Q: What are the two sequences?

A: The target is a stress responsive protein from Bacteroidota, possibly one domain of it: MIKHIVMMRLVELDIREKESQRRLIKEKLEALQGVVPSLISMEVGLNTSDRDVAFDLVLVSTFKDEAGLEAYRLHPEHVLVLNFLRSLVKETAVTDYYLD

The starting binder is a nanobody, numbered sequentially along its chain: QVQLVESGGGSVQPGGSLRLSCVVSGYILSNATMGWFRQVPGKGLEWVSGIRRRTGTTYYADSVKGRFTISQDNAKNTVYLQMNSLKPEDTAMYYCAALEEYQYIFLGQAYWGKGTQVTVSS

Co-folded model of the target and the binder:
């Protein structure tokens, strides 16, 4: 099993717009489960910290192996979500690791 | 402008071989992942194989392991899929795809070809 974790920082938005967009991002990403065959689980967490170093949201996803992760990354349904994110996300940080 | 053009499809008998090519025109980042998907009409896309351009690391779906080999020739900007021991269930439209990983500013860019038909029948 492999974990794929992506933290995202959004572009400058007012408080209401940021909250609306974060929830929409969560819905779009979590909807990929059951649609992308290799995606075992997808959870999107919305940041609650007021610390300046905190990112705005995080996805935590699970795959059988790296082949499953690569299949997900290239999948057209995932690419549609990337296209939606393109105007909203200014920074990402990625960590992938094996579960034993 | 980046374009992916597949070729090498055709008809073959069960047990036969075909080699697909995907030529990339234009510039694509060296950290991109290239891959192949296939689709039977009226069914969803099935991922087949992938290769990381920079490292040459290869990945395969379980349904094709041991029969298909993905490779690249970066001097020709081309990715290949060698398909051996072909079965009727390998019949599909085969699509080449690429996803760049230069994404921290604007997320990665994805590209798709128009596909090449592979038909395996007696």
């Amino acid at each position: 099993m492999i974990k794929h974790i992506v933290m995202m920082r959004l572009v400058e938005l007012d408080i209401r717009e940021k909250e609306s967009q974060r929830r929409l991002i969560k819905e779009k990403l979590e909807a990929l489960q059951g649609v992308v065959p290799s995606l075992i689980s997808m959870e999107v967490g919305l940041n609650t910290s007021d610390r300046d170093v905190a990112f705005d949201l995080v996805l935590v996803s699970t795959f059988k192996d790296e082949a499953g992760l690569e299949a997900y990354r290239l999948h057209p349904e995932h690419v549609l979500v990337l296209n939606f994110l393109r105007s909203l996300v200014k920074e990402t940080a990625v960590t992938d690791y094996y579960l034993d | 402008q980046v374009q992916l053009v597949e070729s090498g499809g055709g008809s073959v008998q069960p047990g036969g071989s075909l080699r697909l090519s995907c030529v990339v025109s234009g510039y694509i980042l060296s950290n991109a992942t290239m891959g192949w998907f296939r689709q039977v009409p009226g069914k969803g896309l099935e991922w087949v194989s992938g290769i990381r351009r920079r490292t040459g690391t290869t990945y395969y779906a379980d349904s094709v392991k041991g029969r298909f080999t993905i490779s690249q020739d970066n001097a020709k900007n081309t990715v290949y899929l060698q398909m051996n021991s072909l079965k009727p269930e390998d019949t599909a439209m085969y699509y080449c795809a690429a996803l760049e990983e230069y994404q921290y500013i604007f997320l990665g860019q994805a590209y798709w070809g128009k596909g090449t038909q592979v038909t395996v029948s007696s």

Q: Where does it sit?

A: It covers the target's mostly helical stretch from Glu66 to Arg86 and reaches toward a strand at Lys90 to Thr92. The binder's CDR1 and CDR2 meet target Glu70, its framework rests around Leu74 and Pro76, and its CDR3 runs from Arg73 to Val89. Structures and binding changes here all come from a computer model, not from measurement.

Q: What does Leu99Phe + Glu101Thr do in the binder's CDR3?

A: It ranks worse than the start, which remains the baseline. Phe99 keeps target Leu74 and reaches Val79 and Leu82, but leaves Arg73. Neutral Thr101 cannot keep glutamate's salt bridge to Arg73, so losing hold of that arginine may be the cost.

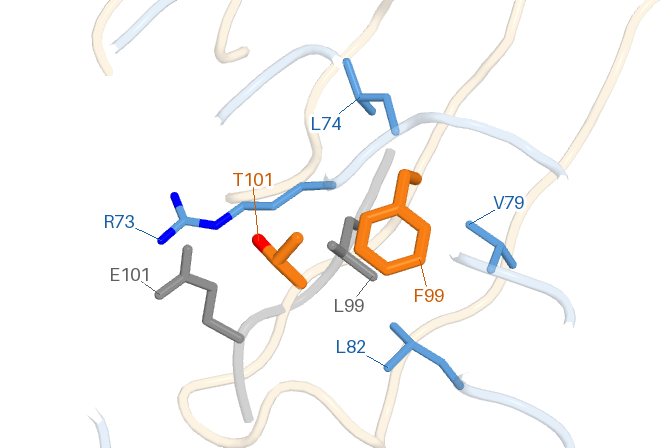
Leu99Phe + Glu101Thr near target Arg73, Leu74, Val79 and Leu82, with old side chains gray, new ones orange and target residues blue. Each close-up shows one of several predicted models, with close polar atoms joined by dashes; a bond that most other predictions lack is treated as absent in the text.

Q: And Gly35Pro + Arg52Lys, in CDR1 and CDR2?

A: Predicted binding is far weaker, and the model finds no convincing placement. In the baseline, Gly35 grazes target Leu74 and Arg52 pairs with Glu70. Proline might distort the fold, or lysine might pair less well; the two cannot be separated.

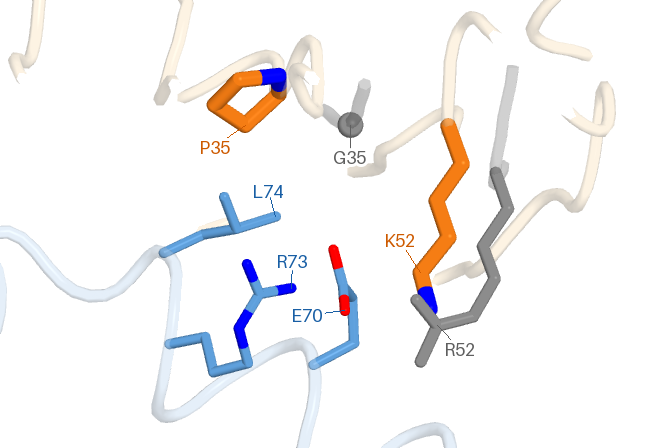
Arg52Lys + Gly35Pro with target Glu70, Arg73 and Leu74.

Q: Back in CDR3, Ile105Met + Gly108His?

A: The ranking hardly moves, so the baseline stays. Met105, like isoleucine, only skims the target. His108 gains packing on target Leu82 but loses glycine's backbone hydrogen bond to Arg86, perhaps an even trade.

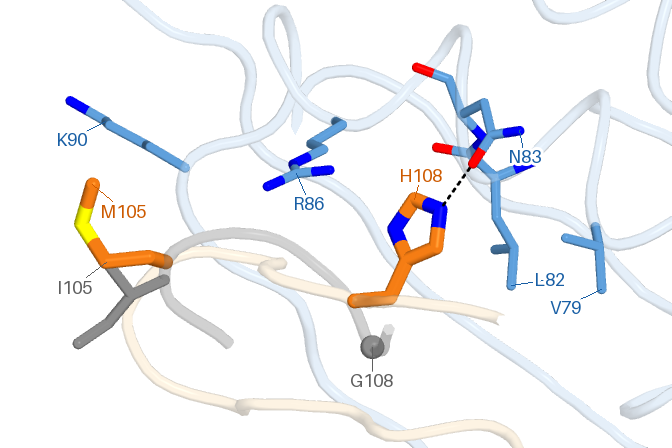
Gly108His + Ile105Met near target Val79, Leu82, Asn83, Arg86 and Lys90.

Q: How does Leu107Ile + Ala110Gly fare?

A: It ranks better and becomes the baseline. Leu107 lay against target Leu85 and Val89; Ile107 adds Leu82, Arg86 and Thr92, though its backbone hydrogen bond to Arg86 goes. Gly110 gives up most of alanine's contact with Val79. Broader coverage of this largely hydrophobic patch may help, but neither edit is isolated.

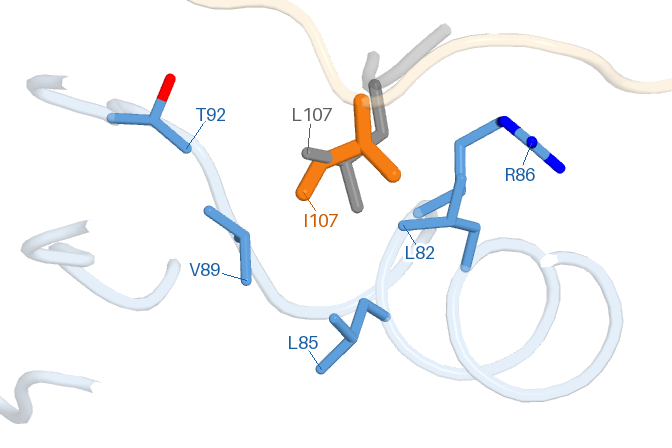
Leu107Ile against target Leu82, Leu85, Arg86, Val89 and Thr92.

Q: What about Gly108Pro + Gln109Ile?

A: Predicted affinity is higher, and both edits carry forward. Pro108 retains the backbone hydrogen bond to target Arg86 while laying its ring on Leu82. Ile109 leans on Arg86, which glutamine only brushed, and the binder's Phe106 gains Lys90 and Glu91. Proline may also steady the loop.

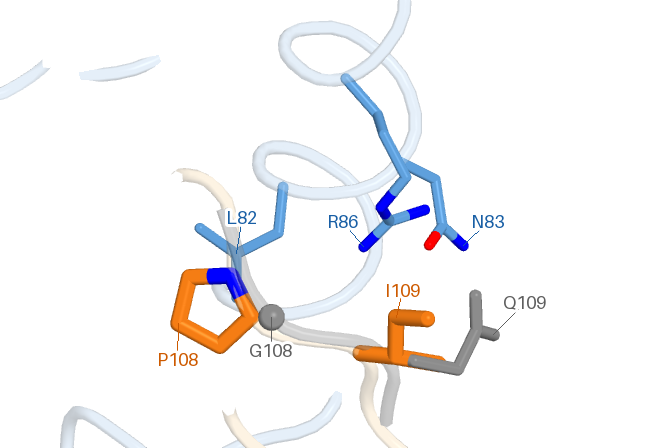
Gly108Pro + Gln109Ile beside target Leu82, Asn83 and Arg86.

Q: And Ala98Phe + Pro108Tyr?

A: This variant ranks far worse. Tyr108 keeps proline's contacts, and residue 98 still only grazes target Leu74. However, the binder's Phe106 leaves Lys90 and Glu91, and its Tyr59 loses a hydrogen bond to Glu66. The added bulk may unsettle the wider fit.

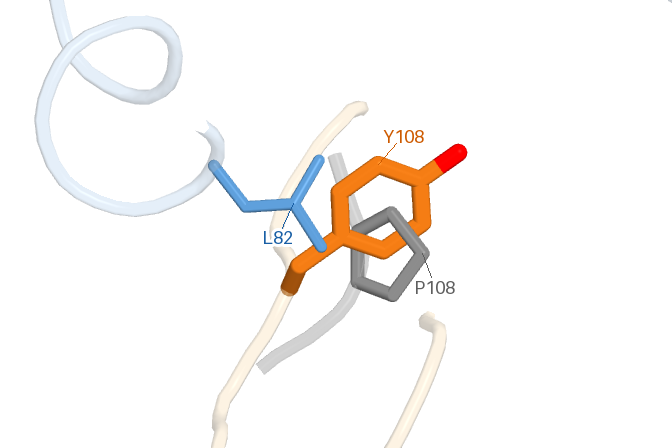
Pro108Tyr beside target Leu82.

Q: What comes of Leu99Ile + Tyr102Pro?

A: Predicted binding is stronger, making this the baseline. Ile99 rests on target Leu74 as well as Arg73, and the binder's Trp112 gains a hydrogen bond to Leu74's backbone. Residue 102 has no lasting target contact before or after, so any contribution is probably through loop shape.

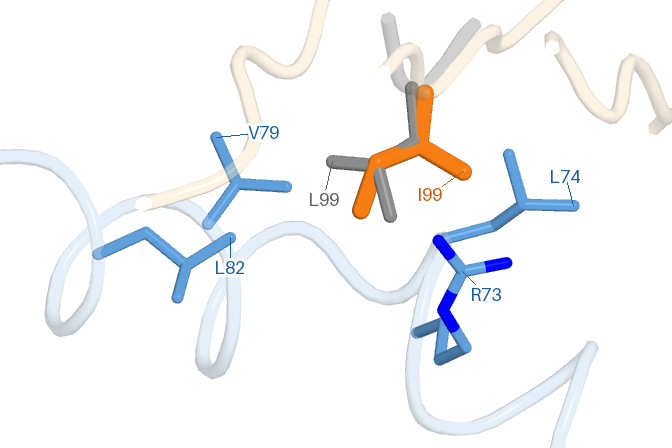
Leu99Ile near target Arg73, Leu74, Val79 and Leu82.

Q: And Ala98Pro + Ile107Val?

A: Predicted affinity is much lower. The binder shifts, Val107 holds none of isoleucine's contacts, and framework contacts with target Ala67 and His75 disappear. Valine may be too short, or proline may disturb the base of CDR3.

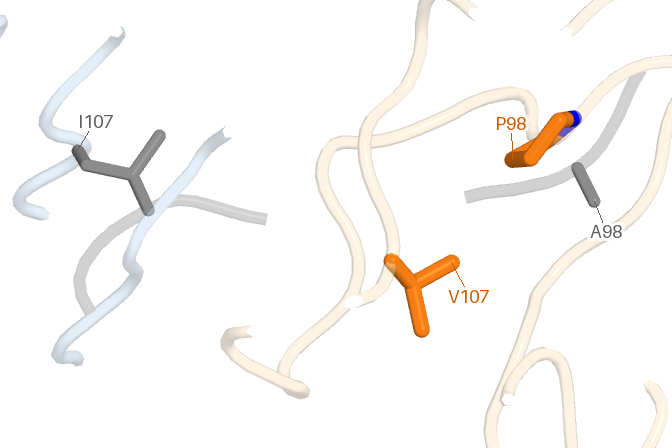
Ile107Val + Ala98Pro, with the old binder laid onto the new pose and no target residue close enough to draw.

Q: How about Phe106Val + Ile107Leu?

A: It ranks about level, and neither edit is kept. Val106 covers target Lys90, Glu91 and Thr92 as phenylalanine does, suggesting an aromatic ring is unnecessary. Leu107 drops Leu82 and Val89 but regains the backbone hydrogen bond to Arg86, which may compensate.

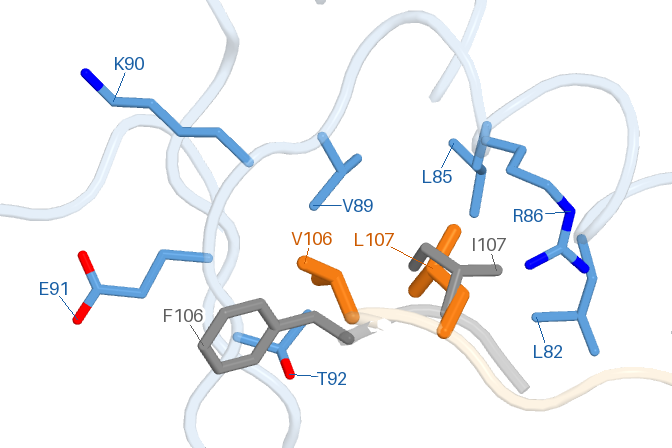
Ile107Leu + Phe106Val with target Leu82, Leu85, Arg86 and Val89 through Thr92.

Q: And Ala98Ser + Phe106Tyr?

A: Predicted binding is essentially unchanged, as is the baseline. Tyr106 lies along the same strand residues, its hydroxyl adding no evident bond. Ser98 stays small and, like alanine, hardly reaches target Leu74.

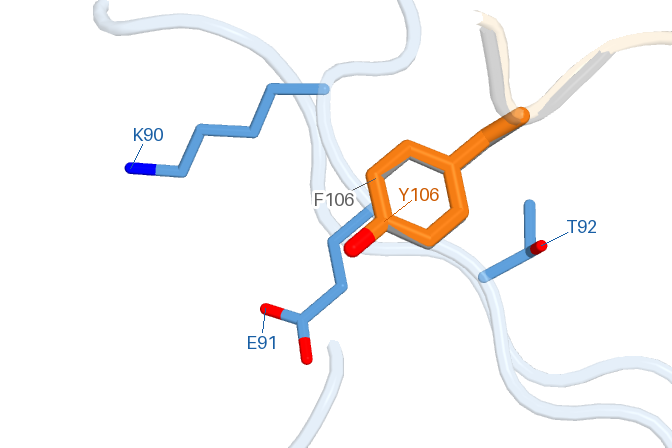
Phe106Tyr along target Lys90, Glu91 and Thr92.

Q: What happens with Glu101Leu + Ile107Thr?

A: The variant ranks much worse. Leu101 forfeits the salt bridge to target Arg73, while the smaller, polar Thr107 keeps Leu82 and Arg86 but releases Leu85 and Val89. Either loss could matter, though this echoes the earlier decline when Glu101 is replaced.

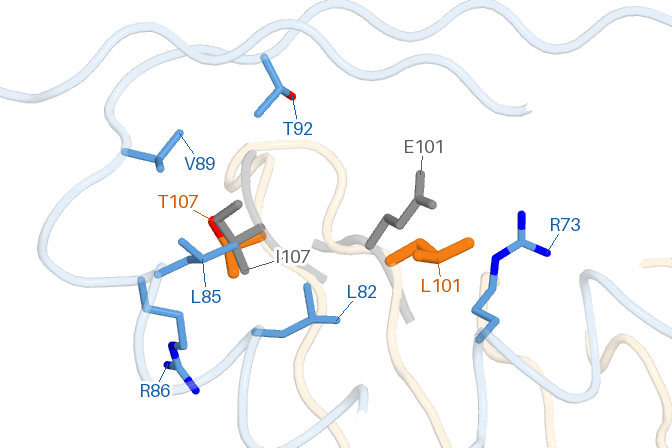
Ile107Thr + Glu101Leu with target Arg73, Leu82, Leu85, Arg86, Val89 and Thr92.

Q: And Ala97Ile + Ile107Met?

A: Predicted binding is far weaker. Ile97 adds target Pro76 to alanine's contact with Leu74, and Met107 swaps Leu82 for Thr92. Farther away, the binder's Thr33 and Tyr59 lose their hydrogen bonds to Glu70 and Glu66, so the larger side chains may nudge it out of register.

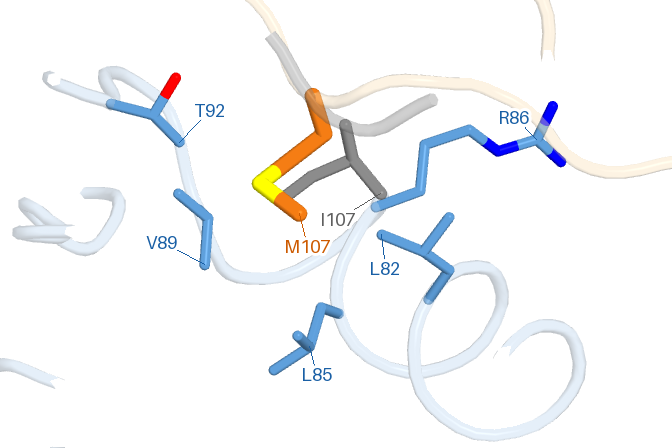
Ile107Met near target Leu82, Leu85, Arg86, Val89 and Thr92.

Q: What does Ala97Gly + Phe106Leu give?

A: Predicted affinity is lower. Without the methyl group, residue 97 scarcely meets target Leu74, and Leu106 only skims the strand. Both contacts loosen. Since the smaller valine covers that strand, size alone is unlikely to explain leucine's fit.

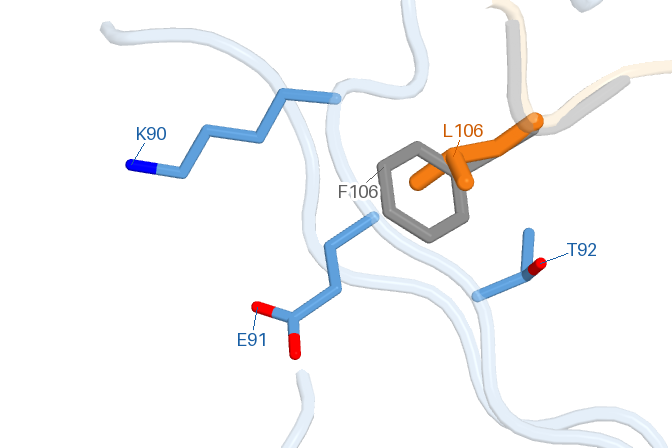
Phe106Leu near target Lys90, Glu91 and Thr92.

Q: And Phe106Tyr + Pro108Tyr?

A: It ranks far worse. Tyr106 gains a backbone hydrogen bond to target Thr92 but now lies only against Glu91. Tyr108 keeps Leu82 and loses the bond to Arg86, and the binder's Tyr59 again loses its bond to Glu66. Tyr106 is tolerated earlier, while both Tyr108 variants fall sharply, so position 108 is the likelier cause.

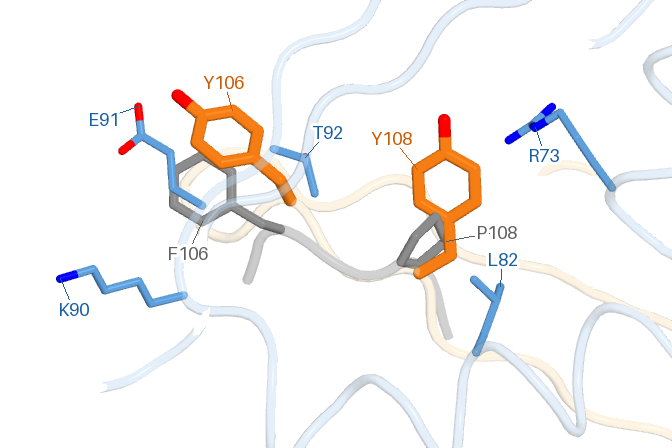
Phe106Tyr + Pro108Tyr with target Arg73, Leu82, Lys90, Glu91 and Thr92.

Q: How does Ile107Leu + Pro108Ala compare?

A: Predicted binding is weaker. Leu107 keeps isoleucine's contacts and adds target Thr92, but Ala108 lets go of the Arg86 hydrogen bond and most of the contact with Leu82. With Leu107 tolerated before, this points toward the missing proline.

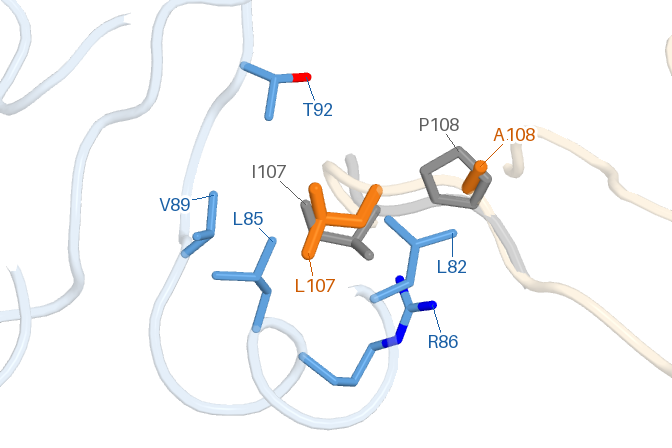
Ile107Leu + Pro108Ala near target Leu82, Leu85, Arg86, Val89 and Thr92.

Q: And Leu29Thr + Phe106Pro?

A: This ranks better and takes over as the baseline. Pro106 keeps target Lys90 and Glu91, adds Val89, and replaces packing on Thr92 with a backbone hydrogen bond. Its ring may hold the loop in a shape that suits the strand. Residue 29, in CDR1, makes no steady contact either way, though an indirect effect is possible.

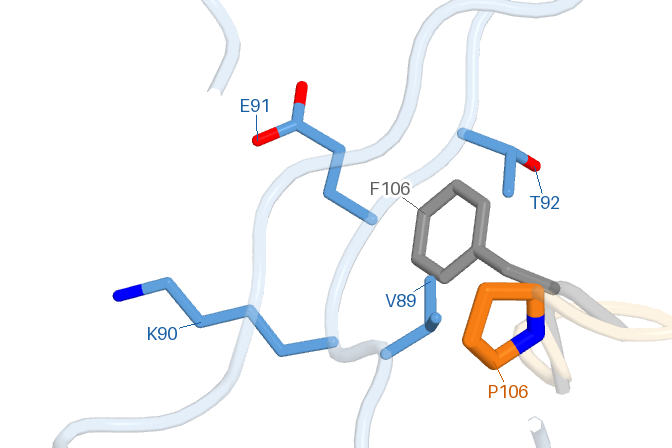
Phe106Pro along target Val89, Lys90, Glu91 and Thr92.

Q: What about Ala98Lys + Gly110Ala?

A: Predicted affinity is lower, so the baseline stands. Ala110 restores packing on target Val79, and Lys98, like alanine, just brushes Leu74. These contacts do not explain the decline.

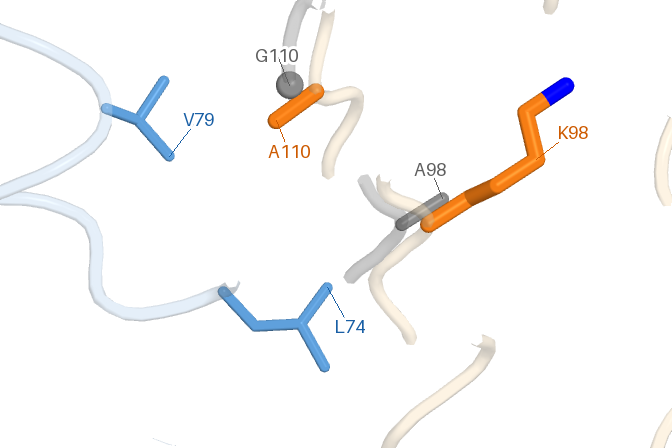
Gly110Ala + Ala98Lys near target Leu74 and Val79.

Q: Which design is best overall?

A: The one carrying Leu29Thr + Leu99Ile + Tyr102Pro + Phe106Pro + Leu107Ile + Gly108Pro + Gln109Ile + Ala110Gly. It ranks far better than the start, with a confidently predicted interface.

Its sequence is: QVQLVESGGGSVQPGGSLRLSCVVSGYITSNATMGWFRQVPGKGLEWVSGIRRRTGTTYYADSVKGRFTISQDNAKNTVYLQMNSLKPEDTAMYYCAAIEEPQYIPIPIGYWGKGTQVTVSS

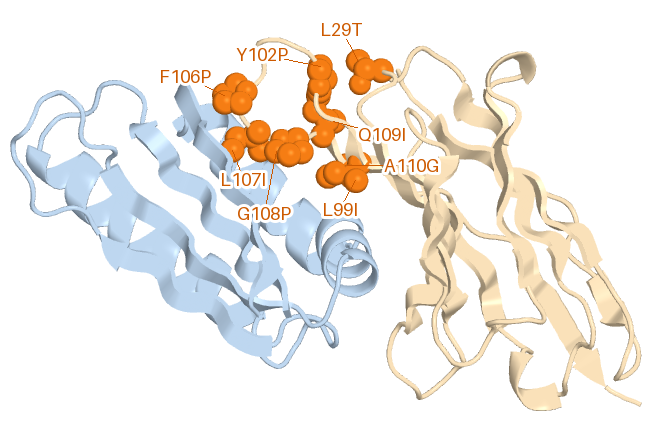
The whole final complex, with the target pale blue, the binder pale orange and side chains that differ from the start as orange spheres.

Q: What does this target want from a binder?

A: The predictions favor polar partners at one end: the binder's Tyr59 for target Glu66, Thr33 and Arg52 for Glu70, and acidic Glu101 for Arg73. In the middle, the binder's hydrophobic Phe37, Leu45, Trp47, Ile99 and Trp112 cover the surface from target Ala67 to Pro76.

At the other end, they favor a compact, nonpolar CDR3 segment. The binder's Pro106 meets the target strand, Ile107 fills the patch of Leu82, Leu85 and Val89, and Pro108 rests on Leu82 while hydrogen bonding to Arg86 through its backbone.

They disfavor variants that remove the binder's charge at 101, put valine, threonine or methionine at 107, put tyrosine or alanine at 108, replace Ala97, or bring bulk or proline to 98. Proline at 35 with lysine at 52 also fares badly. Because every edit comes paired with another, these preferences for single positions remain inferences.